# Side-chain swaps in a nanobody against a DUF3969 family protein

A glutamate on a helix of the target, a DUF3969 family protein from Eubacteriales, lies where the starting nanobody's CDR1 and CDR2 loops meet. Other acidic residues and a patch of leucine and isoleucine adjoin it. All structures and binding outcomes here are predicted, and none is measured.

Target sequence: MFMNFLDNIISENEEKILLINIVGVLETLRKGNLSINEAEKFLFSPYFINKLKRGDCNYEIIDILERGCELEDIASLLPQNLEKNIMELKEQALKVIKKYPKFENKFWV

Starting nanobody: QVQLQESGGGLVQPGGSLRLSCAASGSTISKYMTGWYRQPPGKQREWVATILRSGILYYADSVKGRFAISRDNAKNTVYLQMNDLKPEDTAVYYCNAKRGGRNSWGQGTQVTVSS

Backbone model:
Amino acid sequence: MFMNFLDNIISENEEKILLINIVGVLETLRKGNLSINEAEKFLFSPYFINKLKRGDCNYEIIDILERGCELEDIASLLPQNLEKNIMELKEQALKVIKKYPKFENKFWV
Amino acid sequence: QVQLQESGGGLVQPGGSLRLSCAASGSTISKYMTGWYRQPPGKQREWVATILRSGILYYADSVKGRFAISRDNAKNTVYLQMNDLKPEDTAVYYCNAKRGGRNSWGQGTQVTVSS
Repeated sequence: MFMNFLDNIISENEEKILLINIVGVLETLRKGNLSINEAEKFLFSPYFINKLKRGDCNYEIIDILERGCELEDIASLLPQNLEKNIMELKEQALKVIKKYPKFENKFWV
Repeated sequence: QVQLQESGGGLVQPGGSLRLSCAASGSTISKYMTGWYRQPPGKQREWVATILRSGILYYADSVKGRFAISRDNAKNTVYLQMNDLKPEDTAVYYCNAKRGGRNSWGQGTQVTVSS
């Protein structure tokens, strides 16, 4: 399962899948169908980020995840700006996805 | 664990300028949402300005156009440039760093705007 790539060197395909999940989590959060606390348990945790660093994960993904950890603080101090910041982080992730090669045809076969 | 130390406060005439510095140690300041708060005499502490980890800036309405927050990662320091100072800007100014719901505060620096 792609969520169990702890302490392993992460492949480009796995990095692309992680980015797709980040985009999905951010959009679900923006729509109100996921809480910030749930997003922290899923992706935006220092524990998960540190494991990815040990696996030599792309620093651009690490930066996105660390900015995701800021969202609770934004919600607390600047609630009127939360949605804009979620959207900007999602756009950052989408730009990074463009740098990855296309998936192979038989990925799910 | 980040430690914060403010400097640059002092006495200034109305219309004058000051630049406050918040030197960070023990951690890299760019990992934090950082900002400035102030406590006027006899009043509660109030938010002044924030710089996000991303570099996006936010200001309280009372200081927009007069104050500018910035960050110098090489010096591990956050600044507050205060222009066109008014007597109501008189306060102890505090630097704050937030990460994961935790706050770190500096000791404060006094700014006095008086004729």

Numbering is sequential along each chain, with no antibody scheme, making that target glutamate E70. Every swap is in the binder, and each trial is made from and compared with the reference, the best design so far.

## Trial 1: L52S, R53K, G101S

Combining L52S and R53K in CDR2 with G101S in CDR3 reduces predicted binding. In the reference, binder L52 rests on target E70 and I74, while R53 forms salt bridges with target D63 and E66. Smaller side chains may forfeit these contacts, but the variant cannot be placed reliably.

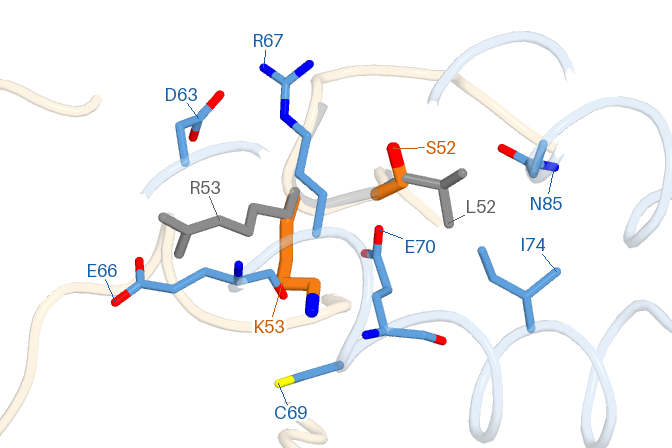
R53K and L52S overlaid on the earlier pose, with old side chains gray, new ones orange and target residues, including D63, E66, E70 and I74, blue. Each close-up shows one of several predicted models, with close polar atoms joined by dashes; the text goes by what most predictions agree on, which may be fewer bonds.

## Trial 2: Y58D, R99L

With Y58D in CDR2 and R99L in CDR3, predicted affinity falls. Binder Y58 lies against target L78 and N81 and hydrogen-bonds to N85, whereas R99 only grazes target D73. Aspartate may be too short to substitute, though the uncertain pose leaves this unresolved.

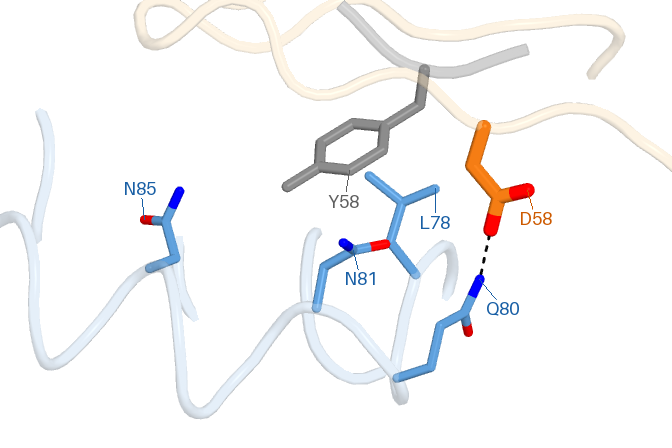
Y58D near target L78, Q80, N81 and N85.

## Trial 3: S54A, Y58E

The CDR2 pair S54A and Y58E is predicted to be strongly deleterious. No dependable pose emerges. Binder S54 merely brushes target R67 in the reference, so losing the tyrosine's packing seems the likelier cause.

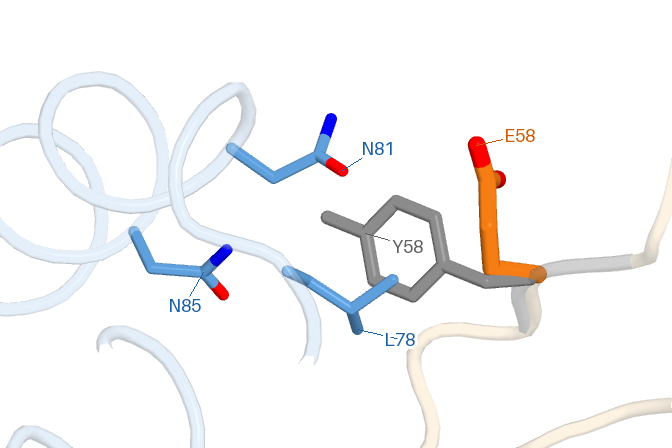
Y58E overlaid on the earlier pose beside target L78, N81 and N85.

## Trial 4: T50F, L52R, R99Y

Predicted binding is essentially unchanged by T50F and L52R in CDR2 with R99Y in CDR3, and the reference stays. F50 keeps contact with target L77, and Y99 reaches target P46 and C69. R52 gains a salt bridge to target E70 and a hydrogen bond to N85, but approaches the target's like-charged R67. Binder M33 and Y58 lose contacts, plausibly cancelling the gains.

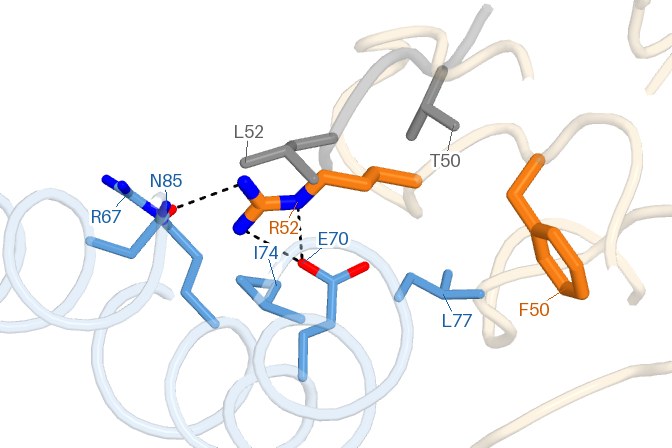
L52R and T50F with target R67, E70, I74, L77 and N85.

## Trial 5: Y58E

Y58E alone greatly reduces predicted binding. The variant has no trustworthy pose, suggesting that in this background glutamate cannot replace the ring lying against target L78 and N81. This swap could account for trial 3 by itself.

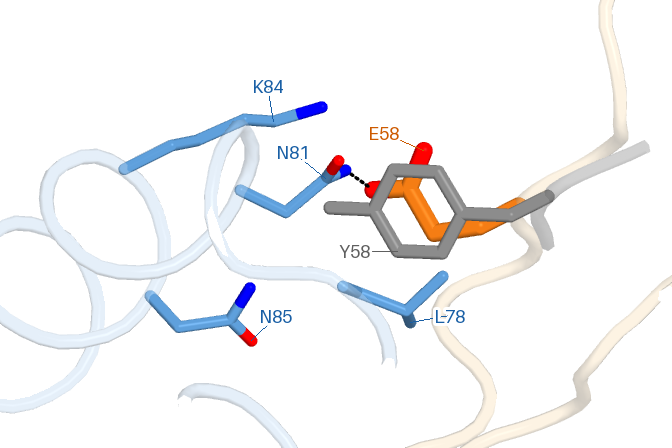
Y58E near target L78, N81, K84 and N85.

## Trial 6: M33I

The CDR1 variant M33I is predicted to bind far more weakly. Flexible methionine fits against target E70 and D73 in the reference. Shorter, branched isoleucine may suit this arrangement poorly, but its position is too uncertain to tell.

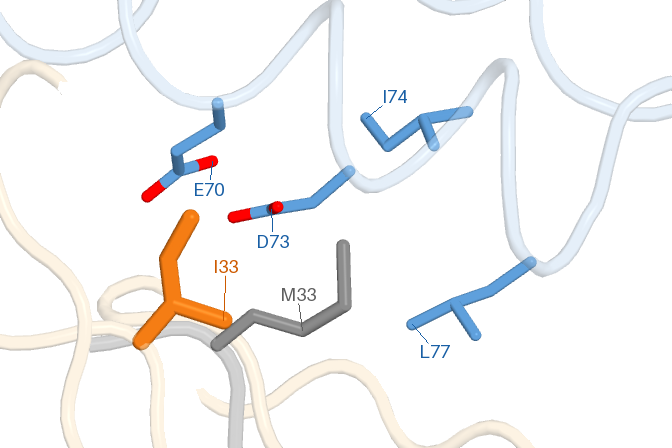
M33I with target E70, D73, I74 and L77.

## Trial 7: G101H

With G101H in CDR3, predicted affinity rises sharply, and the variant becomes the reference. Glycine only skims target E72 and D73, and histidine makes no steady contact, so direct interactions do not explain the gain.

The pose shifts, however. Binder T50 meets target L78, while framework W47 leaves target L77. Binder R53 trades target E66 for a salt bridge to E70 and a hydrogen bond to the C69 backbone. The benefit may come from this reseating.

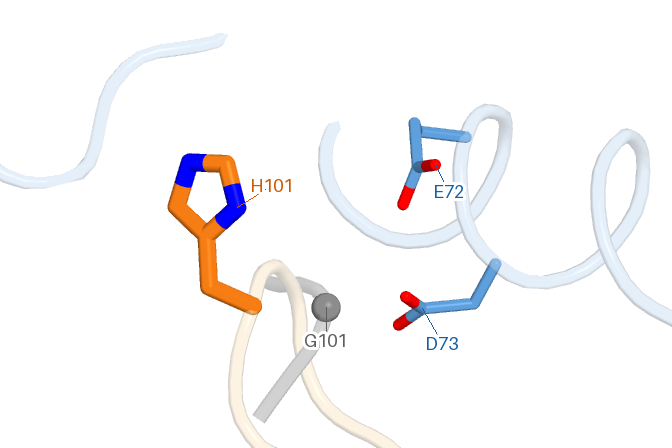
G101H near target E72 and D73.

## Trial 8: L52F, Y58N

Together, L52F and Y58N in CDR2 greatly lower predicted affinity. Phenylalanine may crowd target E70 and I74, and asparagine may fall short of target N81 and N85. Without a reliable pose, neither explanation can be singled out.

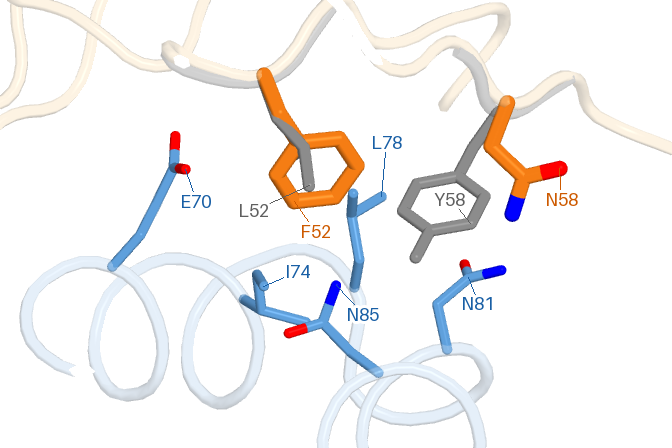
Y58N and L52F overlaid on the earlier pose beside target E70, I74, N81 and N85.

## Trial 9: Y58E, K98Y

Pairing Y58E in CDR2 with K98Y in CDR3 improves predicted binding, and both are carried forward. E58 hydrogen-bonds to target N81 and N85 and adds a salt bridge to K84. Y98 gives up lysine's salt bridges to target E72 and D73, keeps the packing against D73 and L77, and hydrogen-bonds to S76. Binder M33 also reaches target L78, and S54 gains hydrogen bonds to target E70, which loses its salt bridge with binder R53.

The contrast with trial 5 suggests that E58 depends on the shifted pose, on Y98, or on both.

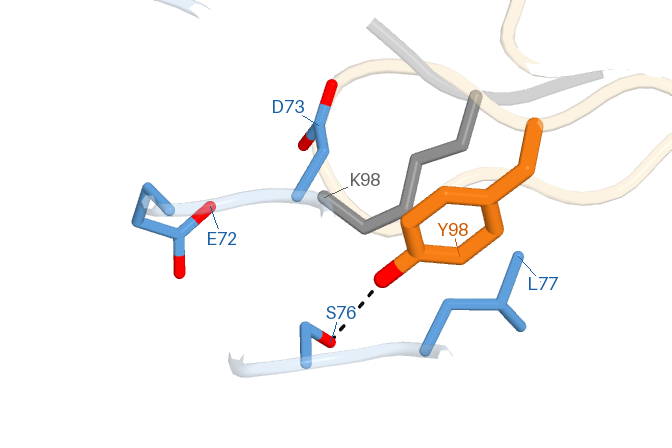
K98Y with target E72, D73, S76 and L77.

## Trial 10: T50S

T50S in CDR2 is predicted to be deleterious. Without threonine's methyl group, the residue scarcely reaches target L78, and binder M33 loses that leucine too. Thinner hydrophobic cover probably explains the cost in this background.

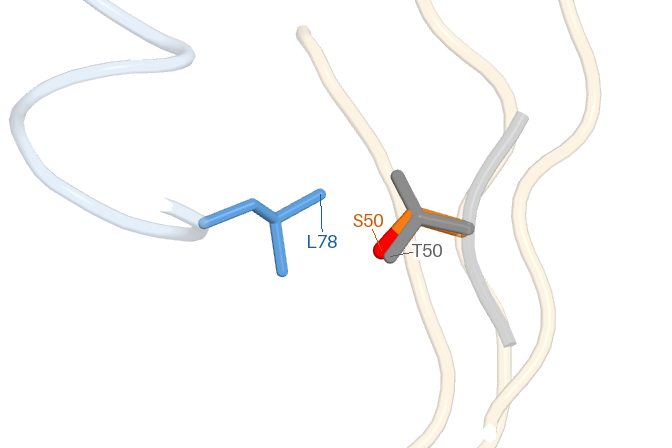
T50S beside target L78.

## Trial 11: T28P

The CDR1 swap T28P is predicted to be neutral and is not retained. Neither residue steadily contacts the target, and the loop appears to tolerate proline's constrained backbone.

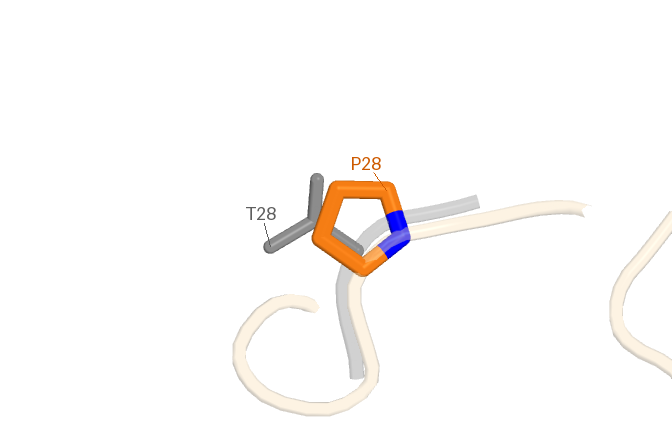
T28P, with no target residue close enough to be drawn.

## Trial 12: Y98N

Predicted affinity falls with Y98N in CDR3. Asparagine still touches target L77 but lacks tyrosine's contact with D73 and hydrogen bond to S76, probably for want of reach. Binder M33 and S54 also lose interactions with target E70.

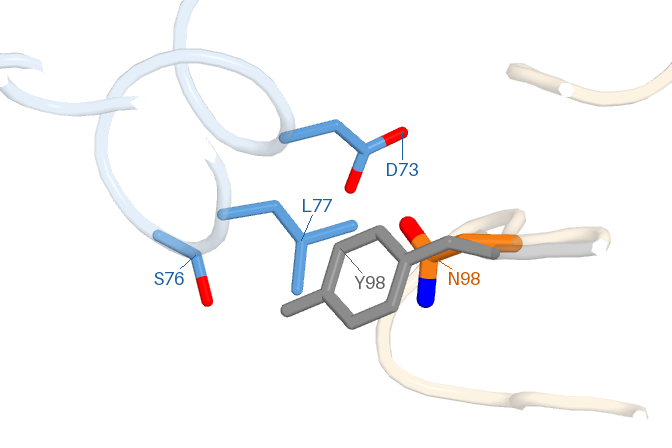
Y98N with target D73, S76 and L77.

## Trial 13: I29V, M33I, T50S

A variant with I29V and M33I in CDR1 and T50S in CDR2 is predicted to bind more tightly and becomes the reference. Position 29 has no steady contact before or after. I33 keeps target E70, D73 and L77 but loses I74 and L78, and S50 only grazes target L78.

These contacts do not explain the gain. M33I and T50S each reduce predicted binding alone in earlier references, so their effects appear to depend on the surrounding sequence.

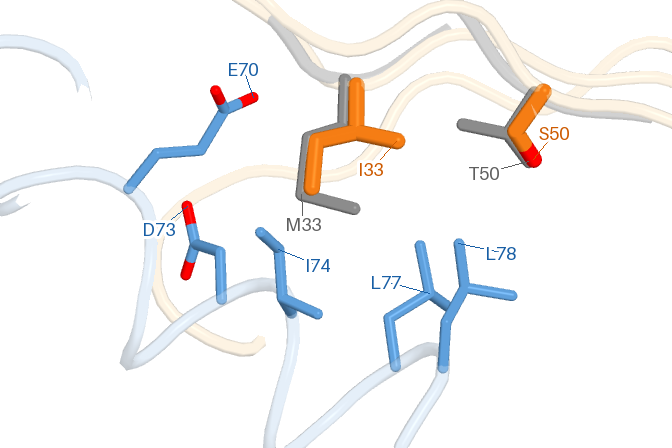
M33I and T50S with target E70, D73, I74, L77 and L78.

## Trial 14: G100L

G100L in CDR3 reduces predicted binding. The glycine backbone hydrogen-bonds to target D73, whereas leucine makes no lasting contact. Binder L52 gains target E70, but R53 loses its bond to target C69, and H101 loses the packing it now has against target E72. A bulky side chain may disturb a loop shape that glycine allows.

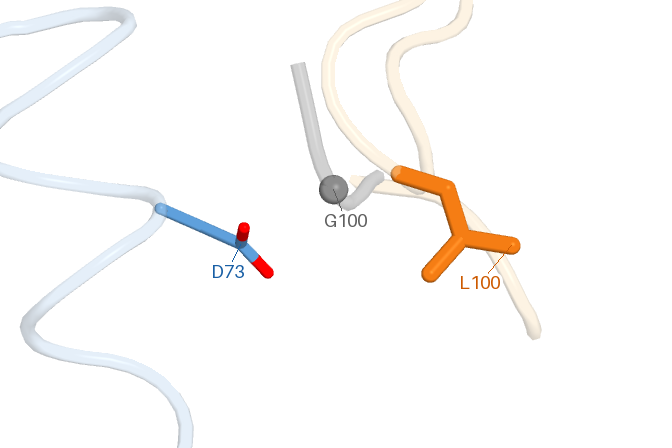
G100L near target D73.

## Trial 15: I56L

The CDR2 variant I56L is predicted to bind more weakly. Isoleucine rests against target R67, while leucine only brushes target N85 and E88, and binder S54 loses a hydrogen bond to target E70. Since the two side chains are isomers, branching probably matters here.

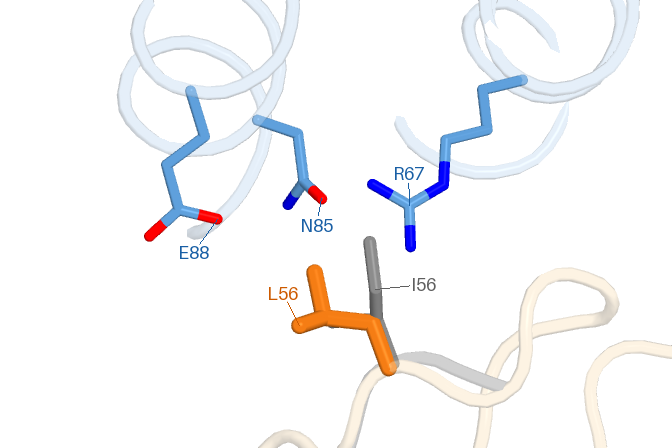
I56L with target R67, N85 and E88.

## Trial 16: Y98W

With Y98W in CDR3, predicted affinity drops. Tryptophan covers target D73, S76 and L77 but lacks the hydrogen bond to S76. Although binder L52 gains target E70, bonds from R53 and G100 to target C69 and D73 disappear, suggesting that the larger ring unsettles the fit.

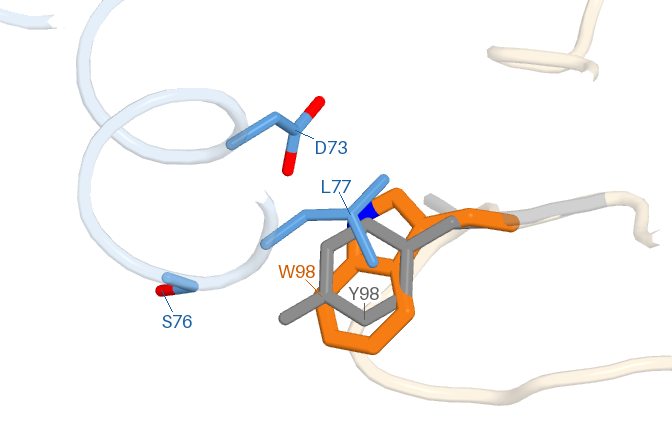
Y98W with target D73, S76 and L77.

## Trial 17: S50T, E58T, Y98V

S50T and E58T in CDR2 with Y98V in CDR3 sharply reduce predicted binding. The variant cannot be placed with confidence. Threonine lacks E58's charge for target K84, and valine lacks Y98's hydroxyl for target S76, so either loss could contribute.

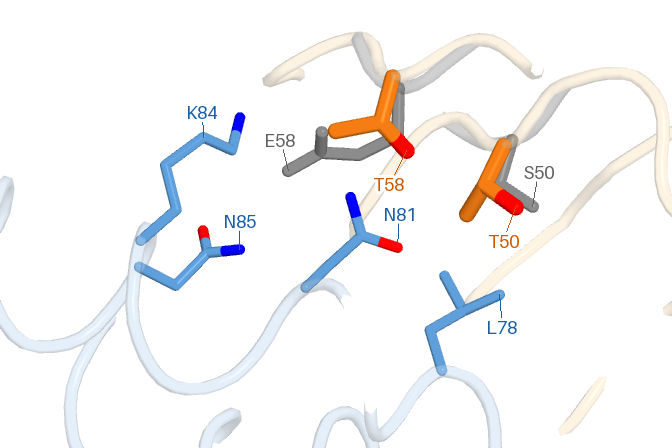
E58T and S50T overlaid on the earlier pose beside target L78, N81, K84 and N85.

## Trial 18: S54D

S54D in CDR2 is predicted to be highly deleterious. Serine lies against target R67 and hydrogen-bonds to E70 through both backbone and side chain. Aspartate would plausibly repel that glutamate, though no reliable pose confirms this.

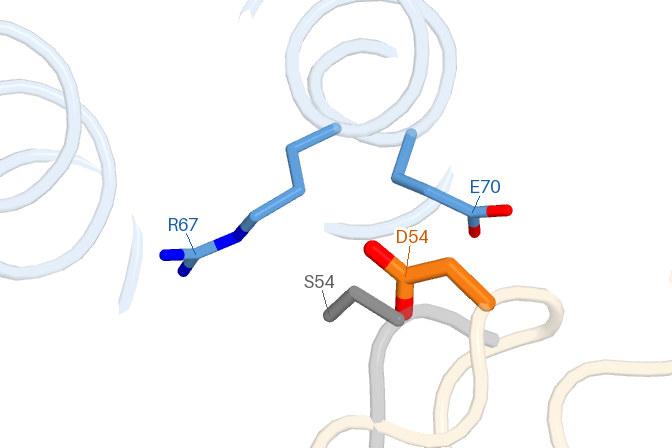
S54D near target R67 and E70.

## The final design and what the target favors

The best design is that of trial 13, carrying I29V, M33I, T50S, Y58E, K98Y and G101H. Its interface is confidently modelled, and it is predicted to bind far more tightly than the start.

Final nanobody: QVQLQESGGGLVQPGGSLRLSCAASGSTVSKYITGWYRQPPGKQREWVASILRSGILEYADSVKGRFAISRDNAKNTVYLQMNDLKPEDTAVYYCNAYRGHRNSWGQGTQVTVSS

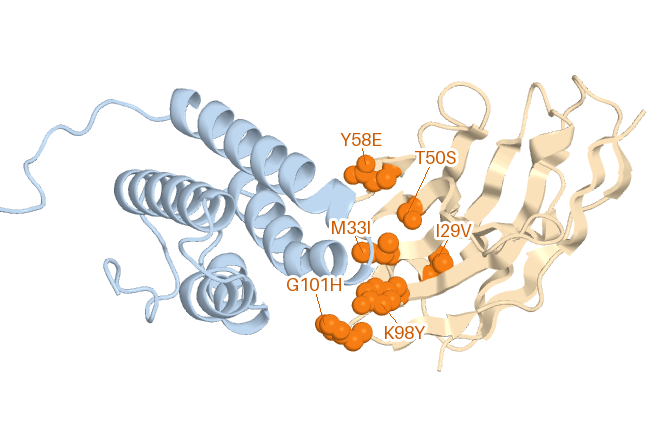
The final complex, with the target pale blue, the binder pale orange and side chains that differ from the start as orange spheres.

The predictions favor hydrogen-bond donors and positive charge around the target's acidic helix. Binder R53 pairs with target D73 and bonds to C69 and E70, while S54 also bonds to target E70. In CDR3, the G100 backbone engages target D73, and H101 engages target E72. Tyrosine is preferred at binder position 98, where its ring covers target D73 and L77 and its hydroxyl can reach S76.

Nonpolar packing comes from binder I33, W47, L52 and I56, against target L77, L78, I74 and R67, respectively. Binder E58 complements target N81, K84 and N85, but like I33 and S50 it is favored only in combination with other swaps.

The predictions argue against aspartate at binder position 54, leucine at 56 or 100, and asparagine or tryptophan at 98. They also caution against assuming that a swap's effect carries over once the pose or surrounding sequence changes.